# Designing an antibody against a Parcubacteria response regulatory domain

The target was a response regulatory domain-containing protein from the Parcubacteria group.

Target sequence: MNSKPLVLIVDDEPEMLDIYGTVLRQAGFDVVLARDGQEGIGVAKKTHPDLILMDIKMPVLDGMDATMKLKSDEATRDIKVVFLTAFGDPEVDKKVAHAYGAIDFVKKGATSLDEFARLVGGYIAKGDVGNAPTPS

Starting antibody Fv, numbered sequentially along each chain: VH: QVQLVQSGAEVKKPGSSVKVSCKAFGGNVIVPAISWVRQAPGQGLEWMGRIVPVFGIINYAQKFQGRVTLIADKSTNTAYMELSSLRSEDTAVYYCAGLYRPDGTGLQDIWGQGTMVTVSS VL: DIQMTQSPSSLSASVGDRVTITCRASQGIDKYLAWYQQKPEKAPKSLIYAASNLQSGVPSRFSGSGSGTDFTLTISSLQPEDFATYYCQQNLQHPFTFGGGTKVEIK

Here is the predicted structure of the unmutated complex.
């Protein structure tokens, strides 16, 4: 049996790291944390997680920059990325996520914590590696 | 394919402002980020800032903070760079540059043709 | 800000020569380094991203190497269309600074 799936959560708000980290650990995931996009890249290279939950708006290096960098590097290009959005952000779809190199967006607080853990499991089980084809 | 087309050359007086447009054509492709780069005559390239249109995330080089404003109009696929309090040293060609993912595997960059802004006393 | 130092600032070379251009960052930038080619009165064109990855459509005579602070662009056999100015740019952190450029001229 393979080890637990590993999730990296990148968010500059300690409360979000604590809440989502606790929920995912209780749901059977290993979790590593980072507090900005630059730290997130470093942790991703070191641990090679199965999925990155990437906050968009962060100081130092935002989630869009961080994701584009991860996808430009062969060492991390295959790691799946899902963006976390906040209330008040635009409604977006998978096509927009794919343009930035991620597989989807998830709005923070829009789902129950149990549903959040199931979404994370679903993303890890998918065949896509975050470089889904764009329209020609 | 994606193409970036910039507004035409401008001659400006010191102290005024300029607004350069950068329109994306090629309808099926999202350009995730637009950067602005300038080049004074006979000089190298200078990064000014970047906008992520979907979220309006903007980063400015410190040198231009307070004088440059980046704007995106998603409905027209047009980005704008506005530079205020113009000085003679702002005479340069201004480029917009975008990144896009034509097939989901790699990034390509696209540059506009450049816009000459001349600031004359 | 991360300073990018290119050398040489200019060089003269003949068709068929091997040309090497270097770029040094003032601090570690991992592999987050791009190379651009610019011909007179034209916009820059991307050649290489992430230090060593060739952009689509760029001839294989171009190659990039390096990580950390020291990077190299190599043209293995210079062609007439390669006479241009070359720039490096770091894109680890804002501002995404450029090197000063290297002008490659016909001898």
């Amino acid at each position: 049996m393979n080890s637990k799936p590993l999730v990296l959560i990148v968010d500059d708000e300690p409360e979000m790291l604590d809440i989502y980290g606790t929920v995912l650990r209780q749901a059977g995931f290993d979790v590593v944390l980072a507090r900005d996009g630059q730290e997130g890249i470093g942790v991703a290279k070191k641990t090679h997680p199965d999925l990155i939950l990437m906050d968009i708006k962060m100081p130092v290096l935002d989630g869009m920059d961080a994701t584009m960098k991860l996808k430009s590097d062969e060492a991390t290009r295959d790691i799946k990325v899902v963006f976390l959005t906040a209330f008040g952000d635009p409604e977006v779809d998978k096509k927009v996520a794919h343009a930035y190199g991620a597989i989807d967006f998830v709005k923070k607080g829009a789902t129950s914590l149990d549903e959040f853990a199931r979404l994370v499991g679903g993303y890890i089980a998918k065949g896509d590696v975050g470089n889904a084809p764009t329209p020609s | 394919q994606v193409q970036l087309v910039q507004s035409g050359a401008e001659v400006k007086k010191p102290g005024s402002s300029v607004k350069v447009s950068c329109k994306a054509f090629g309808g099926n492709v999202i350009v995730p980020a637009i950067s602005w780069v300038r080049q004074a005559p006979g000089q190298g390239l200078e990064w000014m800032g970047r906008i992520v249109p979907v979220f309006g995330i903007i980063n400015y080089a410190q040198k231009f903070q307070g004088r440059v404003t980046l704007i995106a109009d998603k409905s027209t696929n047009t980005a704008y760079m506005e530079l205020s309090s113009l000085r003679s040293e702002d005479t340069a060609v201004y480029y917009c540059a975008g990144l896009y993912r034509p097939d989901g595997t790699g990034l390509q960059d696209i540059w506009g043709q450049g816009t000459m802004v001349t600031v004359s006393s | 800000d991360i300073q990018m130092t290119q050398s040489p600032s200019s060089l003269s070379a003949s068709v068929g020569d091997r040309v090497t251009i270097t770029c040094r960052a003032s601090q570690g930038i991992d592999k987050y380094l791009a190379w651009y080619q610019q011909k007179p009165e034209k916009a820059p064109k991307s050649l290489i991203y992430a230090a060593s990855n060739l952009q689509s459509g760029v001839p294989s005579r171009f190659s990039g190497s390096g990580s950390g602070t020291d990077f190299t662009l190599t043209i293995s056999s210079l062609q007439p269309e390669d006479f241009a100015t070359y720039y490096c740019q770091q894109n680890l952190q804002h501002p995404f600074t450029f090197g000063g450029g290297t002008k490659v001229e016909i001898k």

All structures and outcomes here came from computational prediction, and binding was never measured.

## The light loops and the heavy-chain surface

Trial 1, light Y32W/H94Y, was predicted to boost binding and became the reference. Light H94 had hydrogen-bonded to target D65. Tyrosine kept that bond, added bonds to the side chain and backbone of target D62, and lay against target V60 and L61. Light W32 rested on target K69, as Y32 had. The richer contacts suggested that position 94 contributed more, although neither mutation was tested alone.

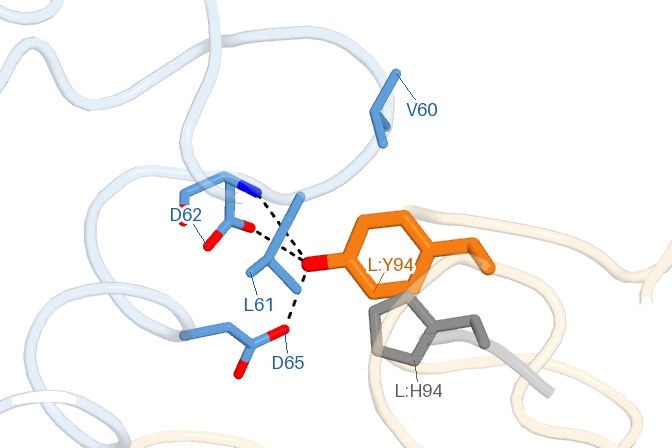
Light H94Y beside target V60, L61, D62 and D65, with the old side chain gray, the new one orange and target residues blue. Dashes in these pictures mark polar contacts in a single prediction; the text counts only contacts that most of the models share.

In trial 2, heavy I30Q/P32V/R101L, predicted binding was far weaker. In the reference, these heavy residues had together covered target M68, K95, V96, A99 and Y100, with hydrogen bonds to target H98 and Y100. The variant could not be placed reliably, so its contacts were unknown and no single mutation could be blamed.

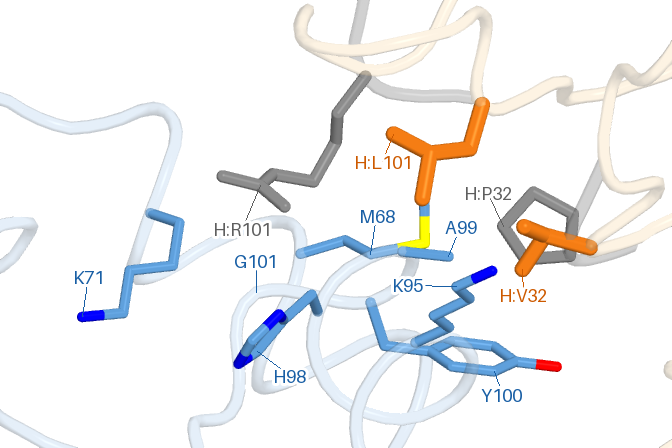
Heavy R101L/P32V, overlaid on the earlier pose, near target M68, H98, A99 and Y100.

Trial 3, heavy I57L/light W32F, was expected to reduce affinity. Heavy L57 still touched target K57 and also met D62, whose charge a leucine cannot satisfy. Light F32 kept target K69 and added I41. The smaller ring may have covered the lysine less well, but the contacts gave no clear explanation.

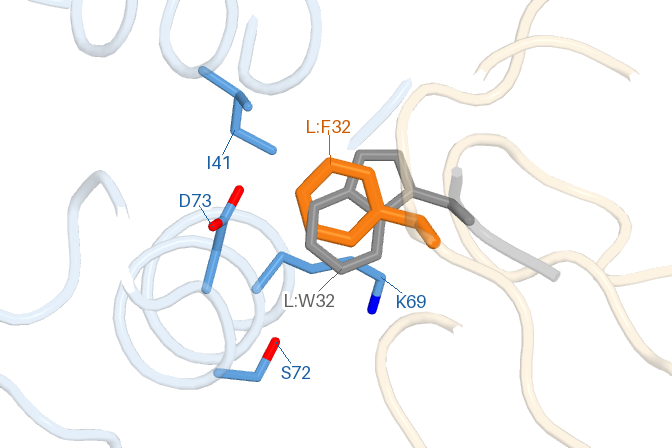
Light W32F with target I41, K69, S72 and D73.

Heavy N59L/L99A, in trial 4, was predicted to diminish binding sharply. Heavy L99 had packed against target M68, whereas alanine only grazed M68 and Y100. Heavy position 59 lost its faint contact with target D62, and heavy P32 lost both target M68 and its backbone bond to Y100. Shortening the leucine plausibly loosened this hydrophobic patch.

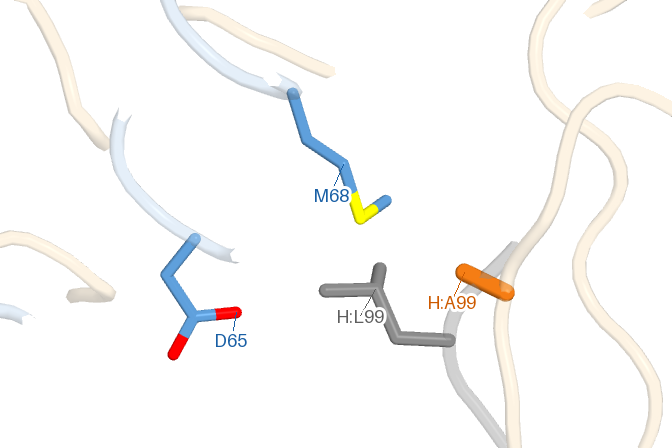
Heavy L99A with target D65 and M68.

## Around target D62, K69 and K45

With heavy I57N/R101P in trial 5, predicted binding was stronger, and both mutations entered the reference. Heavy N57 stayed against target K57 and hydrogen-bonded to D62, which neither isoleucine nor leucine could do with its side chain. Heavy P101 touched target A99, giving up the arginine's contacts with M68, H98 and Y100. Heavy R50 also lost its salt bridge to target D62. The asparagine's new bond may have outweighed these losses.

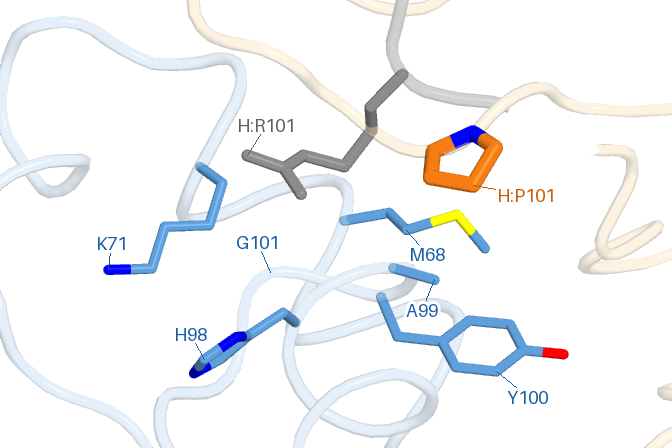
Heavy R101P with target M68, H98, A99 and Y100.

Trial 6 combined heavy P32M with light N91D and was expected to enhance affinity, so both were carried forward. Light D91 retained the asparagine's backbone hydrogen bond to target K69 and added a salt bridge to it. Heavy M32 only brushed target Y100, where proline had packed against M68 and Y100, but neighboring heavy V31 picked up target V96 and Y100. Pairing the lysine with a carboxylate seemed the likeliest benefit.

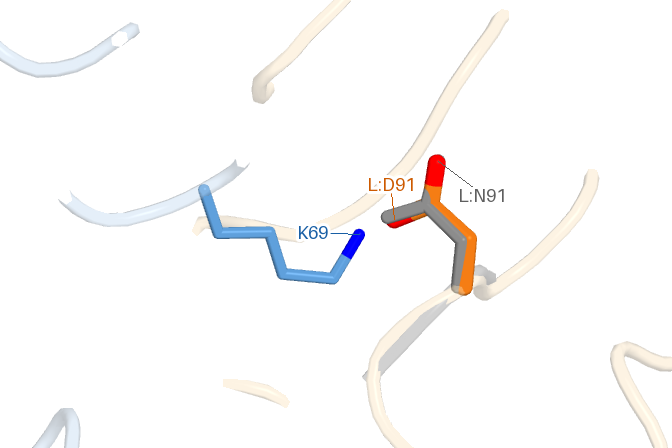
Light N91D beside target K69.

After heavy N59E/light D30Q in trial 7, predicted binding was weaker. Light D30 had formed a salt bridge with target K45, while the neutral glutamine merely skimmed I41. Heavy position 59 traded a marginal contact with target D62 for one with M58. Losing the charge pair probably mattered, even though heavy R50 regained its bridge to target D62.

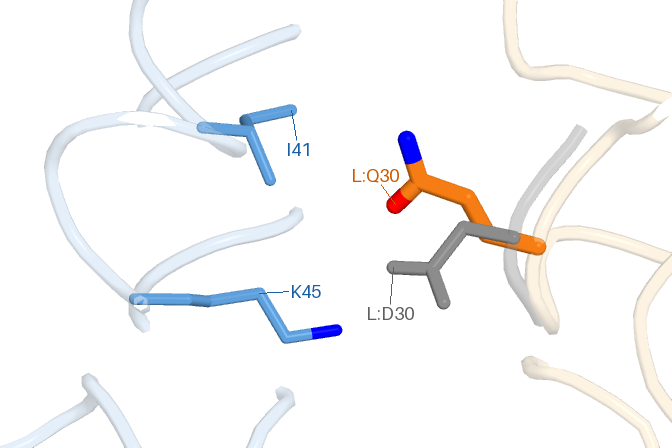
Light D30Q with target I41 and K45.

## CDR-H2 and CDR-L3

Trial 8, heavy R50D/F55L/P102L, was expected to reduce affinity greatly. Heavy D50 replaced a salt bridge to target D65 with a like charge nearby. Heavy F55 had nestled among target I56, T85, D89, V92 and F105, with a backbone bond to K57; leucine reached only I56, M64 and V92. Heavy position 102 lost its slight touch on target A99, and the antibody shifted. Repulsion and a less well filled pocket could both have contributed.

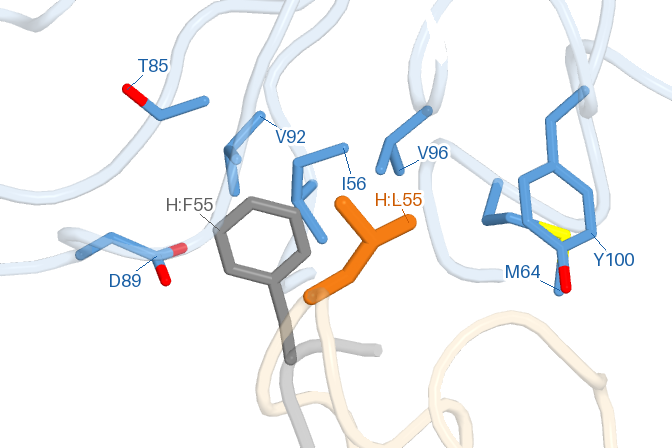
Heavy F55L among target I56, M64, T85, D89 and V92.

For light L92Y/Y94F in trial 9, predicted binding was much weaker. Light position 92 met target Q38 before and after. Light F94 kept the backbone bond to target V60 and packing on L61 and D62, but without a hydroxyl it lost the hydrogen bonds to D62 and D65. Heavy F55 also lost target K57, T85 and D89. The hydroxyl appeared important, though the bulkier light Y92 could have shared the blame.

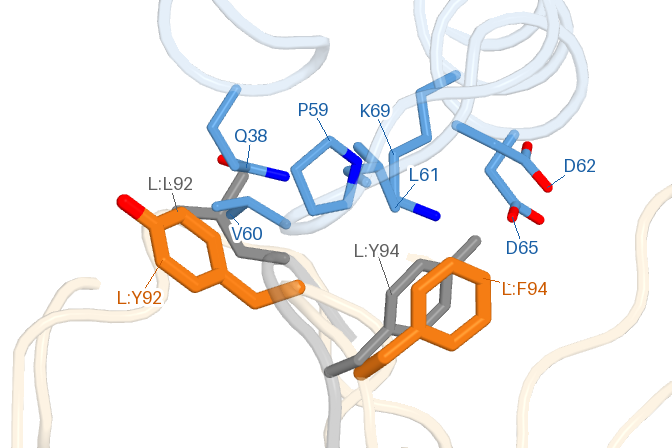
Light Y94F/L92Y with target Q38, V60, L61, D62 and D65.

Trial 10 brought together heavy F55I/P101Q and light D91Y, which were predicted to diminish binding severely. They removed the ring in the pocket by target F105, the proline against target A99 and Y100, and the charge paired with target K69. No trustworthy pose emerged, leaving their separate effects unresolved.

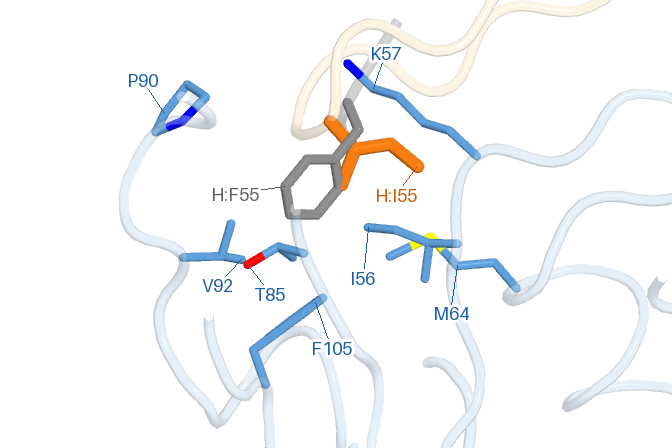
Heavy F55I with target I56, K57, M64, T85 and F105.

Light D91I/L92I/Y94L, in trial 11, was expected to reduce affinity substantially. Light I91 kept the backbone bond to target K69 but could not form the salt bridge. Light I92 had only glancing contacts in place of packing on target Q38, and light L94 scarcely reached target V60, losing the tyrosine's hydrogen bonds. The pose moved, suggesting that aliphatic side chains were poor substitutes opposite these charges.

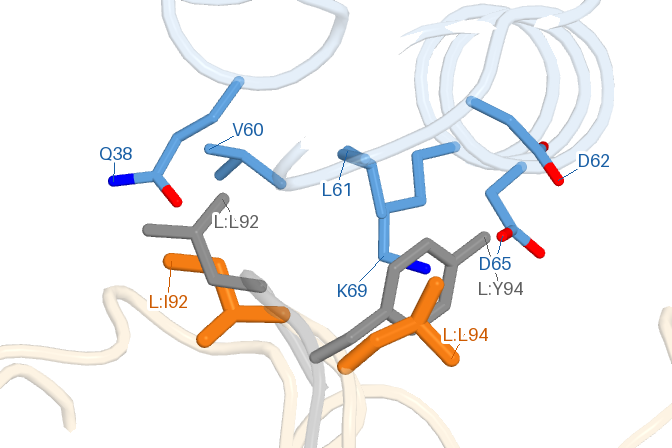
Light Y94L/L92I with target Q38, V60, D62, D65 and K69.

In trial 12, light Y49L/Y94H, predicted binding was far weaker. Light framework position 49 had no stable target contact in either form. The restored light H94 only grazed target V60, D62 and D65, the antibody shifted, and heavy F55 again lost target K57, T85 and D89. Histidine is polar and aromatic, but it apparently lacked the reach of tyrosine.

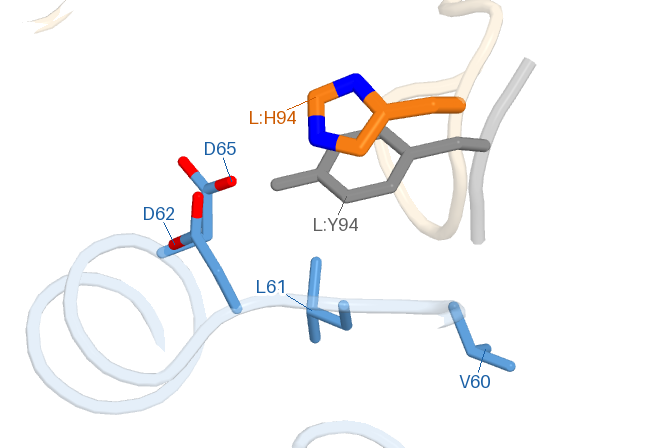
Light Y94H with target V60, L61, D62 and D65.

## CDR-H3 and CDR-H1 near target M68 and Y100

Trial 13, heavy P101R/P102T with light Y49M, was predicted to boost binding and became the reference. Where heavy P101 had touched target A99 and Y100, arginine lay along M68, Y100, G101 and N131 and hydrogen-bonded to the backbones of H98, A99 and G130. Exposed carbonyls at a helix end suit its positive, hydrogen-donating tip. Heavy T102 brushed target P133 instead of A99, and light M49 stayed clear of the target. The arginine was the likeliest contributor, which suggested that trial 5 had gained despite its removal, or that the new surroundings suited it better.

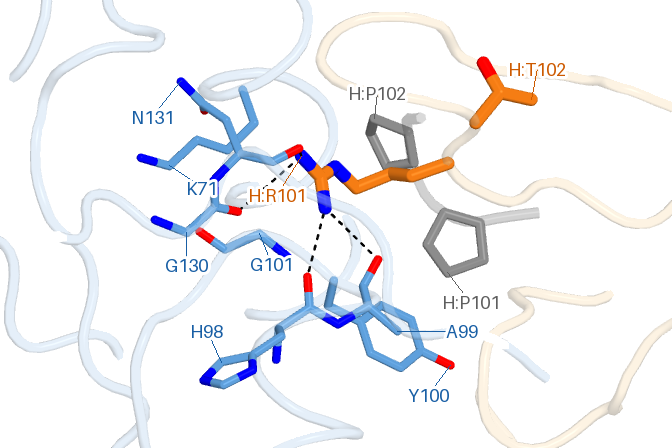
Heavy P101R/P102T with target H98, A99, Y100, G130 and N131.

Heavy A33E/L99N, in trial 14, was expected to reduce affinity markedly. Heavy A33 had sat just within reach of target D65, M68 and Y100, and glutamate brought a negative charge close to D65. Heavy N99 lost the leucine's faint contact with target M68. Repulsion was a plausible cause, as was losing the leucine, whose replacement had also accompanied a large predicted drop in trial 4.

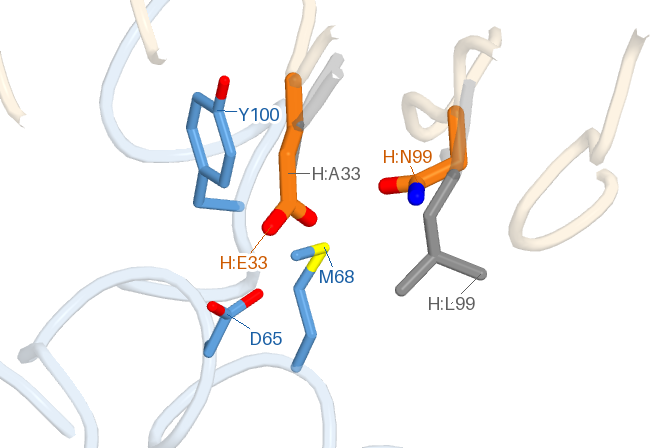
Heavy A33E/L99N with target D65, M68 and Y100.

With heavy I30F/A33K in trial 15, predicted binding was much weaker. Heavy K33 formed a salt bridge with target D65 and a backbone bond to Y100. However, heavy F30 lost the isoleucine's backbone bond to target Y100, and heavy R50 and V52 stopped packing on target D65 and Y100, respectively. Since both charges had fared badly, heavy position 33 may have had little room for a long side chain, though each came with another mutation.

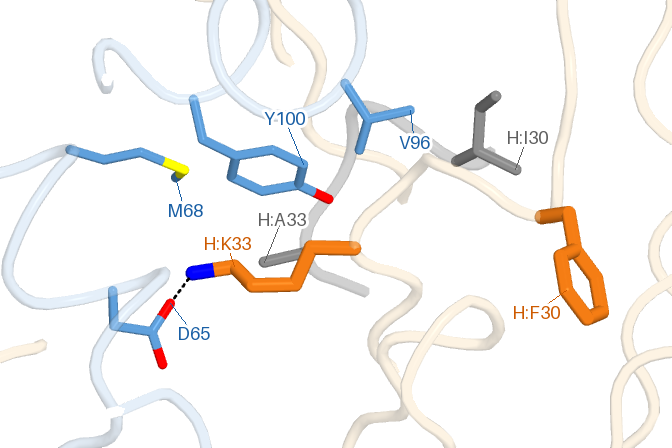
Heavy A33K/I30F with target D65, M68, V96 and Y100.

## The interface as a whole

The best design came from trial 13 and carried heavy P32M/I57N/P102T and light Y32W/Y49M/N91D/H94Y, with heavy R101 restored. Its interface was modelled with confidence, and its predicted binding was far stronger than that of the starting antibody.

Final design: VH: QVQLVQSGAEVKKPGSSVKVSCKAFGGNVIVMAISWVRQAPGQGLEWMGRIVPVFGNINYAQKFQGRVTLIADKSTNTAYMELSSLRSEDTAVYYCAGLYRTDGTGLQDIWGQGTMVTVSS VL: DIQMTQSPSSLSASVGDRVTITCRASQGIDKWLAWYQQKPEKAPKSLIMAASNLQSGVPSRFSGSGSGTDFTLTISSLQPEDFATYYCQQDLQYPFTFGGGTKVEIK

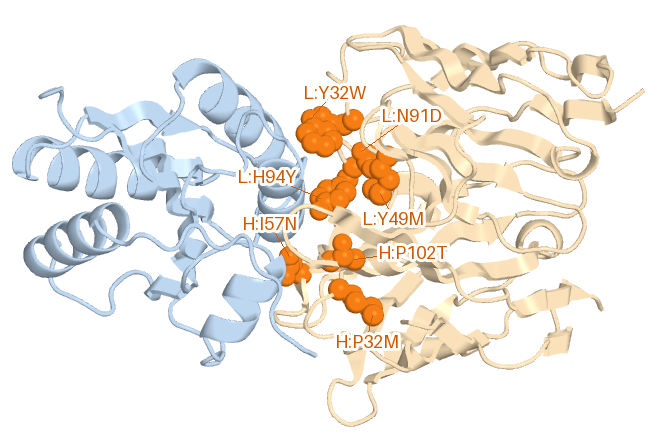
The final complex, with the target pale blue, the antibody pale orange and side chains that differ from the start shown as orange spheres.

Because mutations came in groups, the preferences at individual positions remained inferences. The predictions favored two aromatic anchors: tyrosine at light 94, packing on target V60 and L61 while bonding to D62 and D65, and phenylalanine at heavy 55, in the pocket lined by target I56, M64, V92 and F105.

Around these, they favored matched polar partners: aspartates at light 30 and 91 for target K45 and K69, arginine at heavy 50 for target D65, and asparagine at heavy 57 for target D62. Arginine at heavy 101 suited the backbone of target H98 and A99, while tryptophan at light 32 and leucine at heavy 99 suited target K69 and M68.

The predictions argued against shrinking either anchor, removing the light Y94 hydroxyl, neutralizing the paired aspartates, placing acidic side chains at heavy 33 or 50 beside target D65, and crowding heavy 33, even to gain a salt bridge.